The target was a winged helix-turn-helix domain-containing protein from the Terrabacteria group.

Target sequence: MAIPDFQAFMYPFLILLKDKKEHSLQEAYSFLAEHFQLTDEEKEERLPSGKQLVYHNRIGWARTYLSKAGLLRIVRRATFVITESGQELINDPSINKLSKNDLLKYKGIQTFLKSKE

Starting minibinder sequence: QNWYDSLNAAQKAVVDVAMEIVDEAEEELRKASSKKALRKVFEKFADKVVDEADKAAKALDKKSFNSEFRDIVYGYVGDIQDIYIRYEDELQ

Here is the predicted structure of the unmutated complex.
């Protein structure tokens, strides 16, 4: 009965995009809330500040990491399309979830994270 | 690429404020010296974008505050998240 961690949203986010069409942020919110069967209570839960919805925030972070890893592309504000790398990932039958560690092998996020080491 | 020019005056006012919020967020994120400080800056400015979107939803009619425009405004939280990740990777 808890909202998933942001990493858990990453793989299903790509599943939304698998048709290679453009999808909106609102579509991602709706699809992922349904995918994880979030209750009305969970969909109303807010961060401690009382402003942002928790599940919106976590989906936003999932989008951010997927974009930096090059698995989706932001074609315009709040609108996304899967990349070739993202498509290859979801077509791999051995992969059914993602973590930040899984993303380290992609050039975009490796270059970005490398600046910390 | 002239999506901004296609907005009406009320919509432009909302987007202008959102853009200012992102600019302020980037300035403050650059200055943060710990992950804790960085997180606090993110939460502050992400909350400001959400507040602006909520005010616009109440003030504008549905013709002006439609689903496409809502996505545009909420997309500025994503901009702050992208900036946040750049600076988080520079901290331990």
């Amino acid at each position: 009965m808890a909202i998933p961690d942001f990493q858990a949203f990453m793989y299903p986010f790509l599943i939304l995009l698998k048709d290679k069409k453009e999808h909106s942020l609102q579509e991602a919110y709706s699809f992922l809330a349904e995918h994880f069967q979030l209750t009305d209570e969970e969909k109303e839960e807010r961060l401690p500040s009382g402003k942002q919805l928790v599940y919106h925030n976590r989906i936003g972070w999932a989008r951010t990491y997927l974009s930096k890893a090059g698995l989706l592309r932001i074609v315009r504000r709040a609108t996304f399309v899967i990349t070739e790398s993202g498509q290859e990932l979801i077509n791999d039958p051995s992969i059914n979830k993602l973590s930040k560690n899984d993303l380290l092998k992609y050039k975009g996020i490796q270059t970005f994270l490398k600046s910390k080491e | 690429q002239n999506w901004y020019d296609s907005l009406n005056a009320a919509q432009k006012a909302v987007v202008d404020v959102a853009m200012e919020i992102v600019d302020e967020a980037e300035e403050e994120l650059r200055k943060a010296s710990s992950k804790k400080a960085l997180r606090k800056v993110f939460e502050k400015f992400a909350d400001k974008v959400v507040d602006e979107a909520d005010k616009a939803a109440k003030a504008l009619d549905k013709k002006s505050f439609n689903s496409e425009f809502r996505d545009i405004v909420y997309g500025y939280v994503g901009d702050i998240q992208d900036i946040y990740i750049r600076y988080e990777d520079e901290l331990q």

All structures and binding effects described here were computed rather than measured.

The first mutant carried V50W in binder helix 3, where Val50 lay against target Lys51. The complex was predicted to bind less tightly than the starting design, which remained the baseline. No reliable pose emerged; the indole may have been too bulky for a space that suited valine.

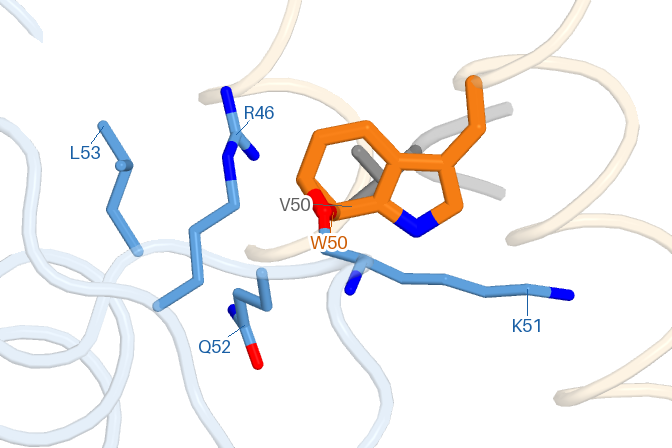
V50W near target Lys51 and Gln52, with the old side chain gray, the new one orange and target residues blue. Throughout, dashed lines are the polar contacts of just the one model drawn; some don't hold up in repeat predictions, and the text doesn't count them.

I85L changed a helix 4 residue that touched target Trp61, Thr64 and Tyr65. In short, better binding was predicted, and I85L entered the baseline. Leu85 rested against target Tyr65 and Lys68, binder Asp82 gained a salt bridge to that lysine, and binder Arg70 hydrogen-bonded to target Gln26, although binder Asp89 left target Phe112. Moving the side-chain branch outward probably fitted this surface better while keeping its hydrophobic character.

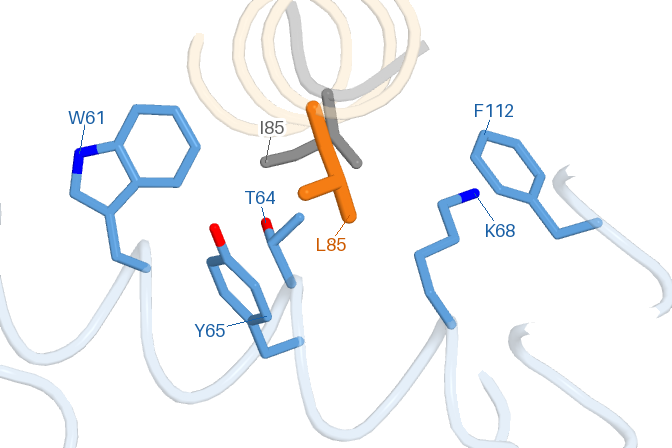
I85L among target Trp61, Thr64, Tyr65, Lys68 and Phe112.

The next mutant combined W3Y and I72L. Binder Trp3 had no persistent partner, while Ile72 leaned on target Arg77. With both present, the binder's hold was expected to loosen greatly. The mutant could not be placed with confidence, so contacts did not reveal which substitution mattered.

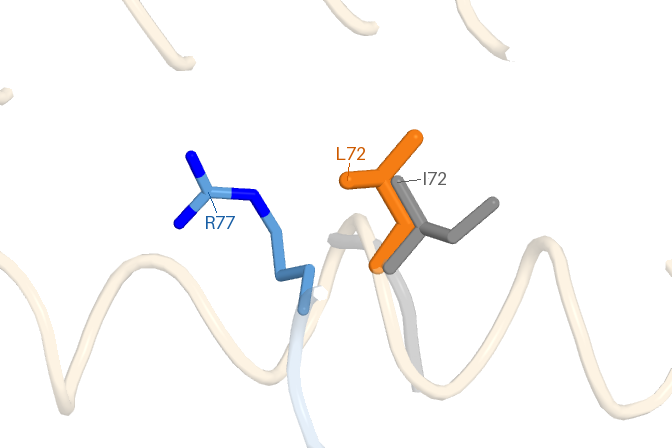
I72L beside target Arg77, with the mutant laid onto the baseline pose.

V77W and G78Q altered neighbours in helix 4, where Val77 grazed target Gln52 and Gly78 grazed target Arg63 and Thr64. The complex was predicted to bind far less tightly than the baseline. Its arrangement was uncertain, but two larger side chains may have kept the helix from approaching the target.

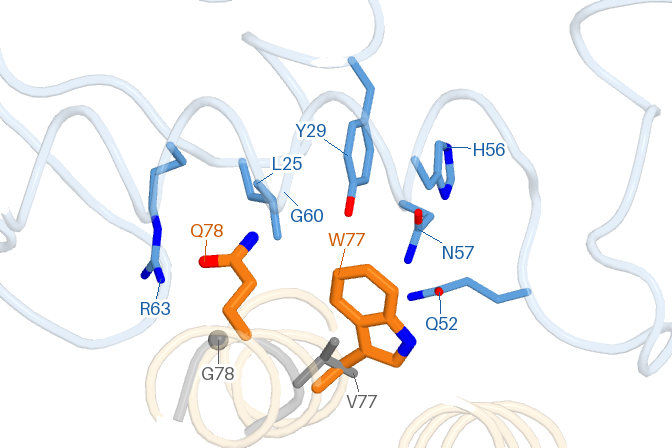
V77W and G78Q on the baseline pose, near target Gln52, Asn57, Gly60 and Arg63.

Y84L replaced a binder ring that rested on target Trp61. The short version was a prediction of worse binding. Leu84 still touched that tryptophan and binder Leu85 reached target Phe112, but binder Gln81 lost target Thr64 and binder Val50 lost target Gln52. A flat aromatic ring probably seated the helix better than leucine did.

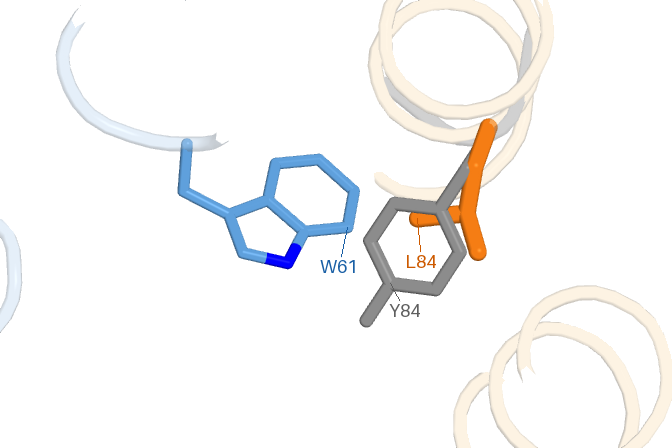
Y84L beside target Trp61.

F42Y and E90L were made together. Binder Phe42 packed against target Trp61, and Glu90 had no regular contact. Provided both were present, the hold was expected to tighten, and both joined I85L in the baseline. Tyr42 kept the ring contact and added hydrogen bonds to target Gln52 and Asn57, while Leu90 found no steady partner. The links from binder Arg70 to target Gln26 and from binder Asp82 to target Lys68 disappeared. The new hydroxyl was a plausible source of the gain, though neither substitution was tested alone.

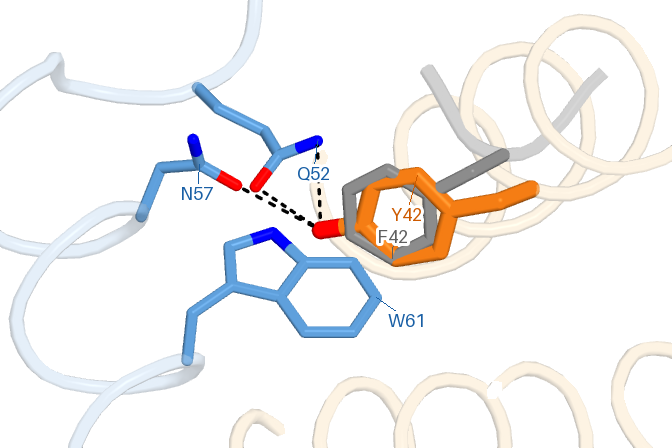
F42Y with target Gln52, Asn57 and Trp61.

D47E and G75D followed. Binder Asp47 hydrogen-bonded to target Ser49 and touched target Lys51, while the Gly75 backbone bonded to target Arg77. The modelled complex bound much less tightly than the baseline. Asp75 formed salt bridges with target Arg63 and Arg77, but Glu47 only brushed the former partners of Asp47, and binder Tyr42 and Asp71 lost their hydrogen bonds. The new charge pairs apparently did not repay the disturbance to existing polar contacts.

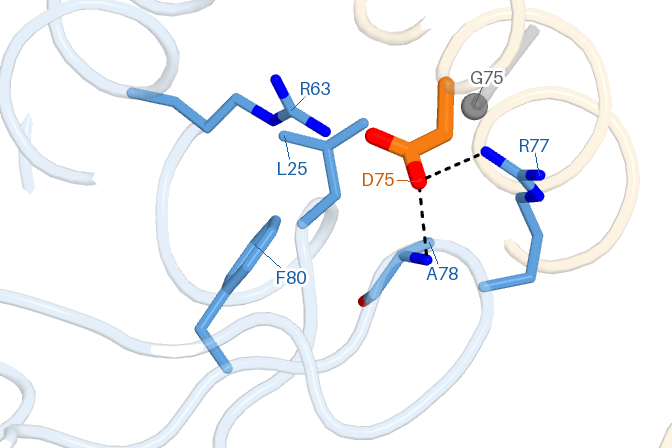
G75D near target Leu25, Arg63, Arg77 and Ala78.

Y42L and Y76W changed two binder aromatics: Tyr42 engaged target Gln52, Asn57 and Trp61, and Tyr76 lay along target Arg77. In brief, the prediction was far worse binding. No dependable pose was found. Leucine could not supply the hydrogen bonds of Tyr42, and the larger Trp76 may also have fitted poorly.

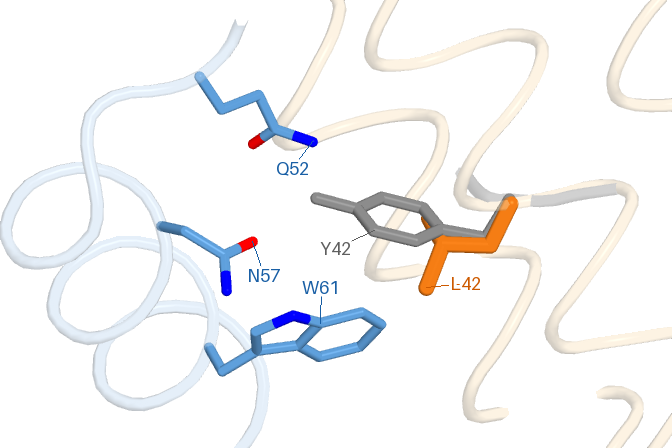
Y42L on the baseline pose, beside target Gln52, Asn57 and Trp61.

D82E lengthened the binder aspartate that formed a salt bridge with target Arg63. With this substitution in place, the hold was predicted to loosen. Glu82 lost the bridge and merely skimmed target Thr64, Ser67 and Ile74; binder Tyr42 also lost its bond to target Gln52. Since the charge was unchanged, the placement of the carboxylate seemed to be what mattered.

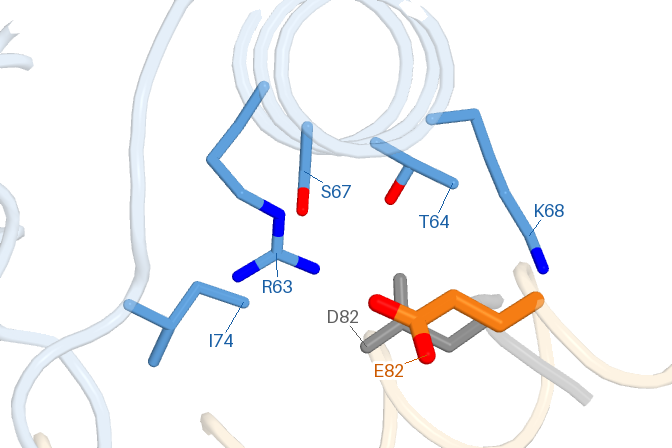
D82E among target Arg63, Thr64, Ser67, Lys68 and Ile74.

Q81L was paired with D82Q. Binder Gln81 contacted target Gly60 and Trp61 and hydrogen-bonded to target Thr64, while Asp82 paired with target Arg63. The complex was computed to bind far less tightly than the baseline. It had no trustworthy pose, possibly because a hydrogen-bonding group and a charge had both been removed from the middle of the interface.

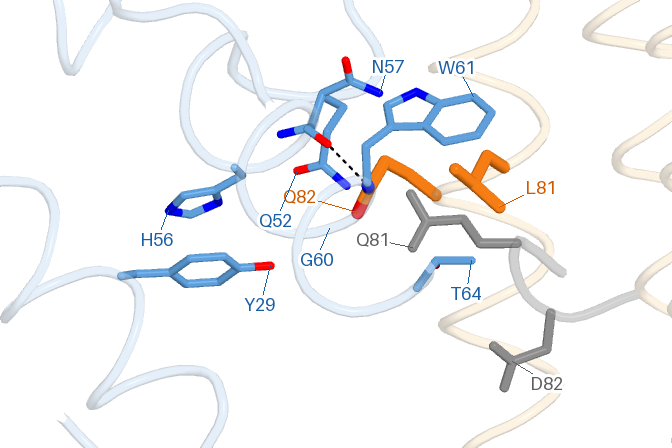
Q81L and D82Q near target Asn57, Gly60, Trp61 and Thr64.

E88R and Q92W lay toward the binder's C terminus, where Glu88 touched target Phe112 and Gln92 touched target Ser115. Put briefly, worse binding was expected. Arg88 hydrogen-bonded to target Tyr65 and Trp92 met target Lys100, Leu103 and Ile109, but binder Gly75 lost its backbone bond to target Arg77. Contacts at the tip may have come at the expense of seating farther along the helix.

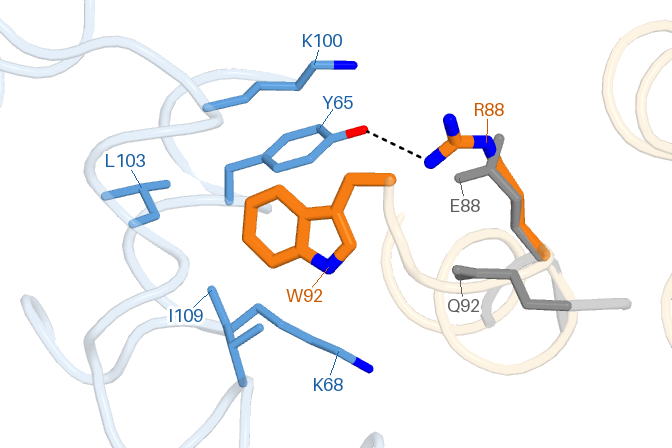
E88R and Q92W near target Tyr65, Lys100, Leu103 and Ile109, with the old binder laid onto the new pose.

In the D47S and L85Y mutant, the replaced Asp47 had engaged target Ser49 and Lys51, and Leu85 had nestled among target Thr64, Tyr65, Lys68 and Phe112. Given both substitutions, the hold was predicted to loosen sharply. The binder adopted a different pose, with Tyr85 on target Trp61 and Ser47 scarcely reaching target Lys51. Tyrosine may have been too large for the leucine site, and serine too short to replace aspartate.

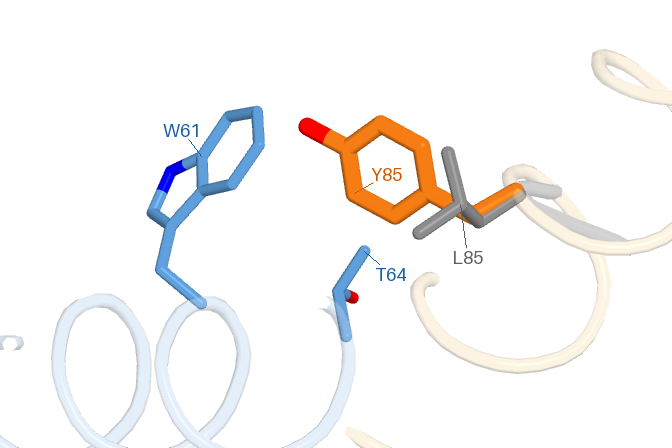
L85Y near target Trp61 and Thr64, with the old binder laid onto the new pose.

V50A and G75P changed the valine against target Lys51 and the glycine whose backbone bonded to target Arg77. The complex was expected to bind much less tightly than the baseline. No binding geometry was confidently resolved. Proline could have distorted helix 4, while alanine offered less surface to the lysine.

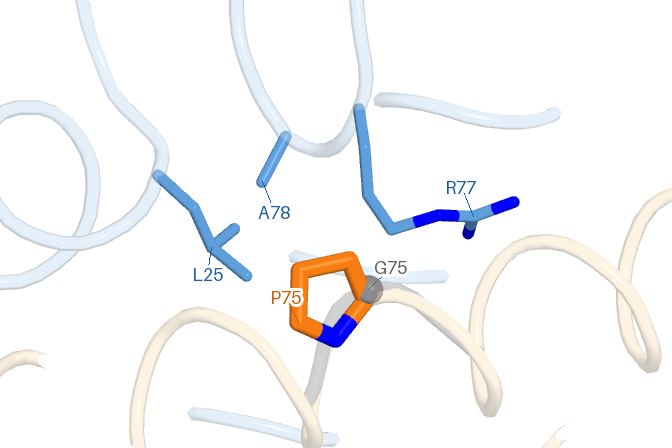
G75P on the baseline pose, near target Leu25, Arg77 and Ala78.

A46S was combined with Y84Q. Binder Ala46 lightly touched target Gln52, and Tyr84 rested on target Trp61. The prediction, in short, was far worse binding. Ser46 gained a hydrogen bond to target Gln52, Gln84 still met the tryptophan, and further contacts appeared elsewhere, so contacts alone did not explain the result. As with Y84L, losing the aromatic ring was a possible cause.

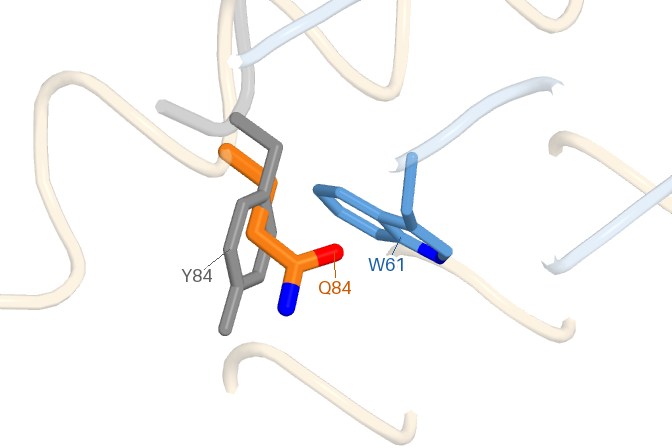
Y84Q beside target Trp61.

Y84Q was then paired with Y76A, replacing the binder tyrosines on target Trp61 and Arg77, respectively. With both present, the modelled hold loosened greatly. Neither new residue kept a steady contact, the pose shifted, and binder Tyr42 and Gln81 parted from target Trp61 and Thr64, respectively. The two rings had probably helped to brace helix 4.

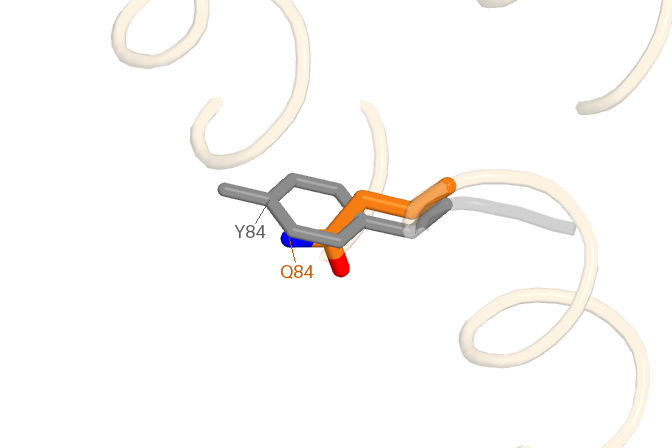
Y84Q with the old binder laid onto the new pose and no target residue close enough to draw.

D51Y and L85V replaced the aspartate salt-bridged to target Lys51 and the leucine against target Thr64, Tyr65, Lys68 and Phe112. The complex was predicted to bind far less tightly than the baseline. Tyr51 hardly touched target Lys51, and Val85 exchanged target Phe112 for Trp61, which the original isoleucine had also contacted. The lost charge pair, the return to a beta-branched side chain, or both could have been responsible.

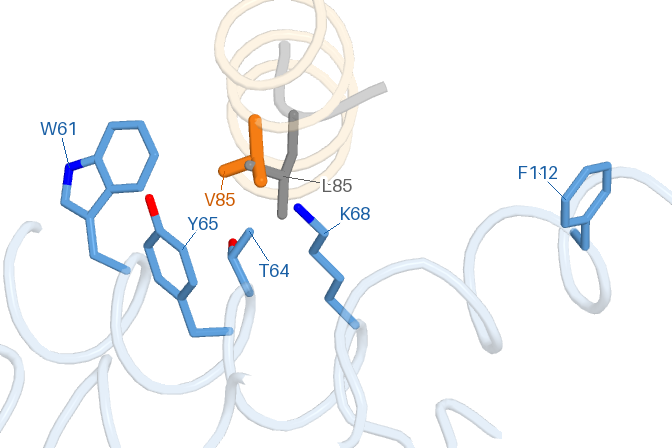
L85V among target Trp61, Thr64, Tyr65, Lys68 and Phe112.

G78E and E88Y came next. The backbone of binder Gly78 hydrogen-bonded to target Arg63, and Glu88 touched target Phe112. The short version: much worse predicted binding. No convincing pose resulted. Like the mutant containing G78Q, this suggested little room at position 78, although a second substitution clouded both cases.

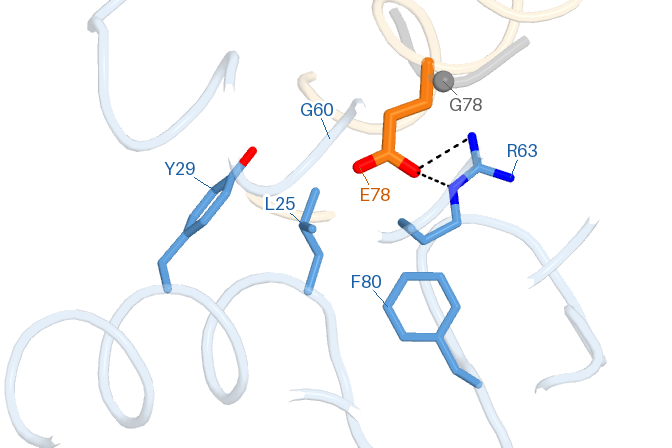
G78E near target Leu25, Tyr29, Gly60, Arg63 and Phe80.

V41I was combined with D89L. Binder Val41 had no lasting target contact, while Asp89 formed a salt bridge with target Lys68 and touched target Phe112. Provided both substitutions were present, the hold was predicted to tighten greatly, and both entered the baseline. The pose shifted, and Leu89 settled against target Leu104 and Leu113. Binder Asp82 gained contacts with target Thr64 and Lys68, and binder Trp3 reached target Arg77, while binder Gln81 released target Thr64. Covering a hydrophobic patch probably helped, though an indirect effect of Ile41, still without a steady partner, could not be excluded.

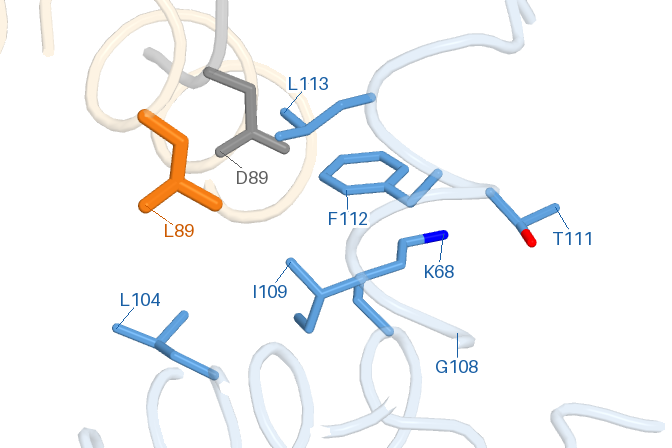
D89L near target Lys68, Leu104, Ile109, Phe112 and Leu113.

Q81R changed the binder glutamine lying against target Gly60 and Trp61. The modelled complex bound far less tightly than the baseline. Arg81 added hydrogen bonds to target Thr64 and the Gly60 backbone, but binder Asp82 lost its own bond to that threonine and binder Leu89 left target Leu104. The longer, charged side chain seemed to gain contacts at its neighbours' expense.

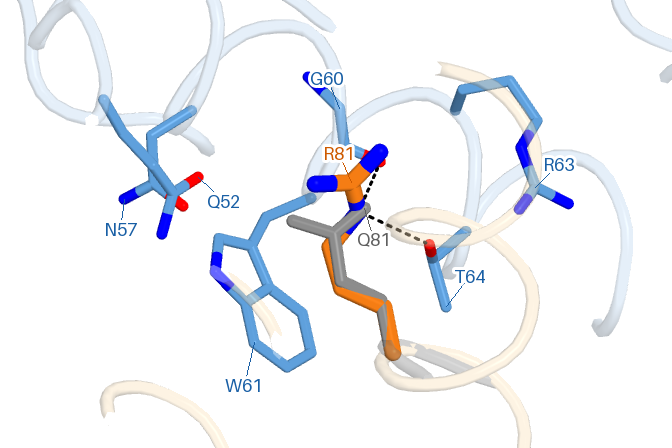
Q81R near target Gly60, Trp61, Arg63 and Thr64.

The best design overall carried V41I, F42Y, I85L, D89L and E90L. It was predicted to bind far better than the start, with a confidently modelled interface.

Final sequence: QNWYDSLNAAQKAVVDVAMEIVDEAEEELRKASSKKALRKIYEKFADKVVDEADKAAKALDKKSFNSEFRDIVYGYVGDIQDIYLRYELLLQ

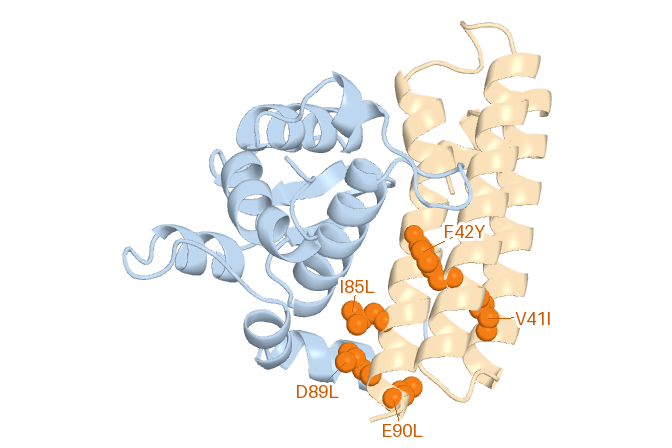
The final complex, with the target pale blue, the binder pale orange and side chains that differ from the start as orange spheres.

The predictions favored an interface carried by binder helix 4 and supported by helix 3. Around target Trp61 they favored aromatic rings at binder positions 42 and 84, with the Tyr42 hydroxyl reaching target Gln52 and Asn57. Toward the C terminus they favored leucines: Leu85 against target Tyr65, Lys68 and Phe112, and Leu89 against target Leu104 and Leu113. Binder Leu90 also touched target Leu113 in the final model, although it, Leu89 and Tyr42 were each introduced only alongside another substitution.

The favored design met the target's basic residues with aspartates: binder Asp51 at target Lys51, Asp79 at target Arg77, and Asp82 at target Arg63 and Lys68. It also retained binder Asp47 for target Ser49, compact Val50 against target Lys51, Ile72 and Tyr76 along target Arg77, and neutral Gln81 over target Gly60 and Trp61.

The predictions disfavored tryptophan at binder position 50, longer side chains at 81 and 82, and loss of the ring at 84. Every mutant replacing binder Gly75 or Gly78 also fared poorly, though each carried a second change. New hydrogen bonds and salt bridges were not enough in themselves, and mutants that gained them while unsettling established contacts were often predicted to bind less well.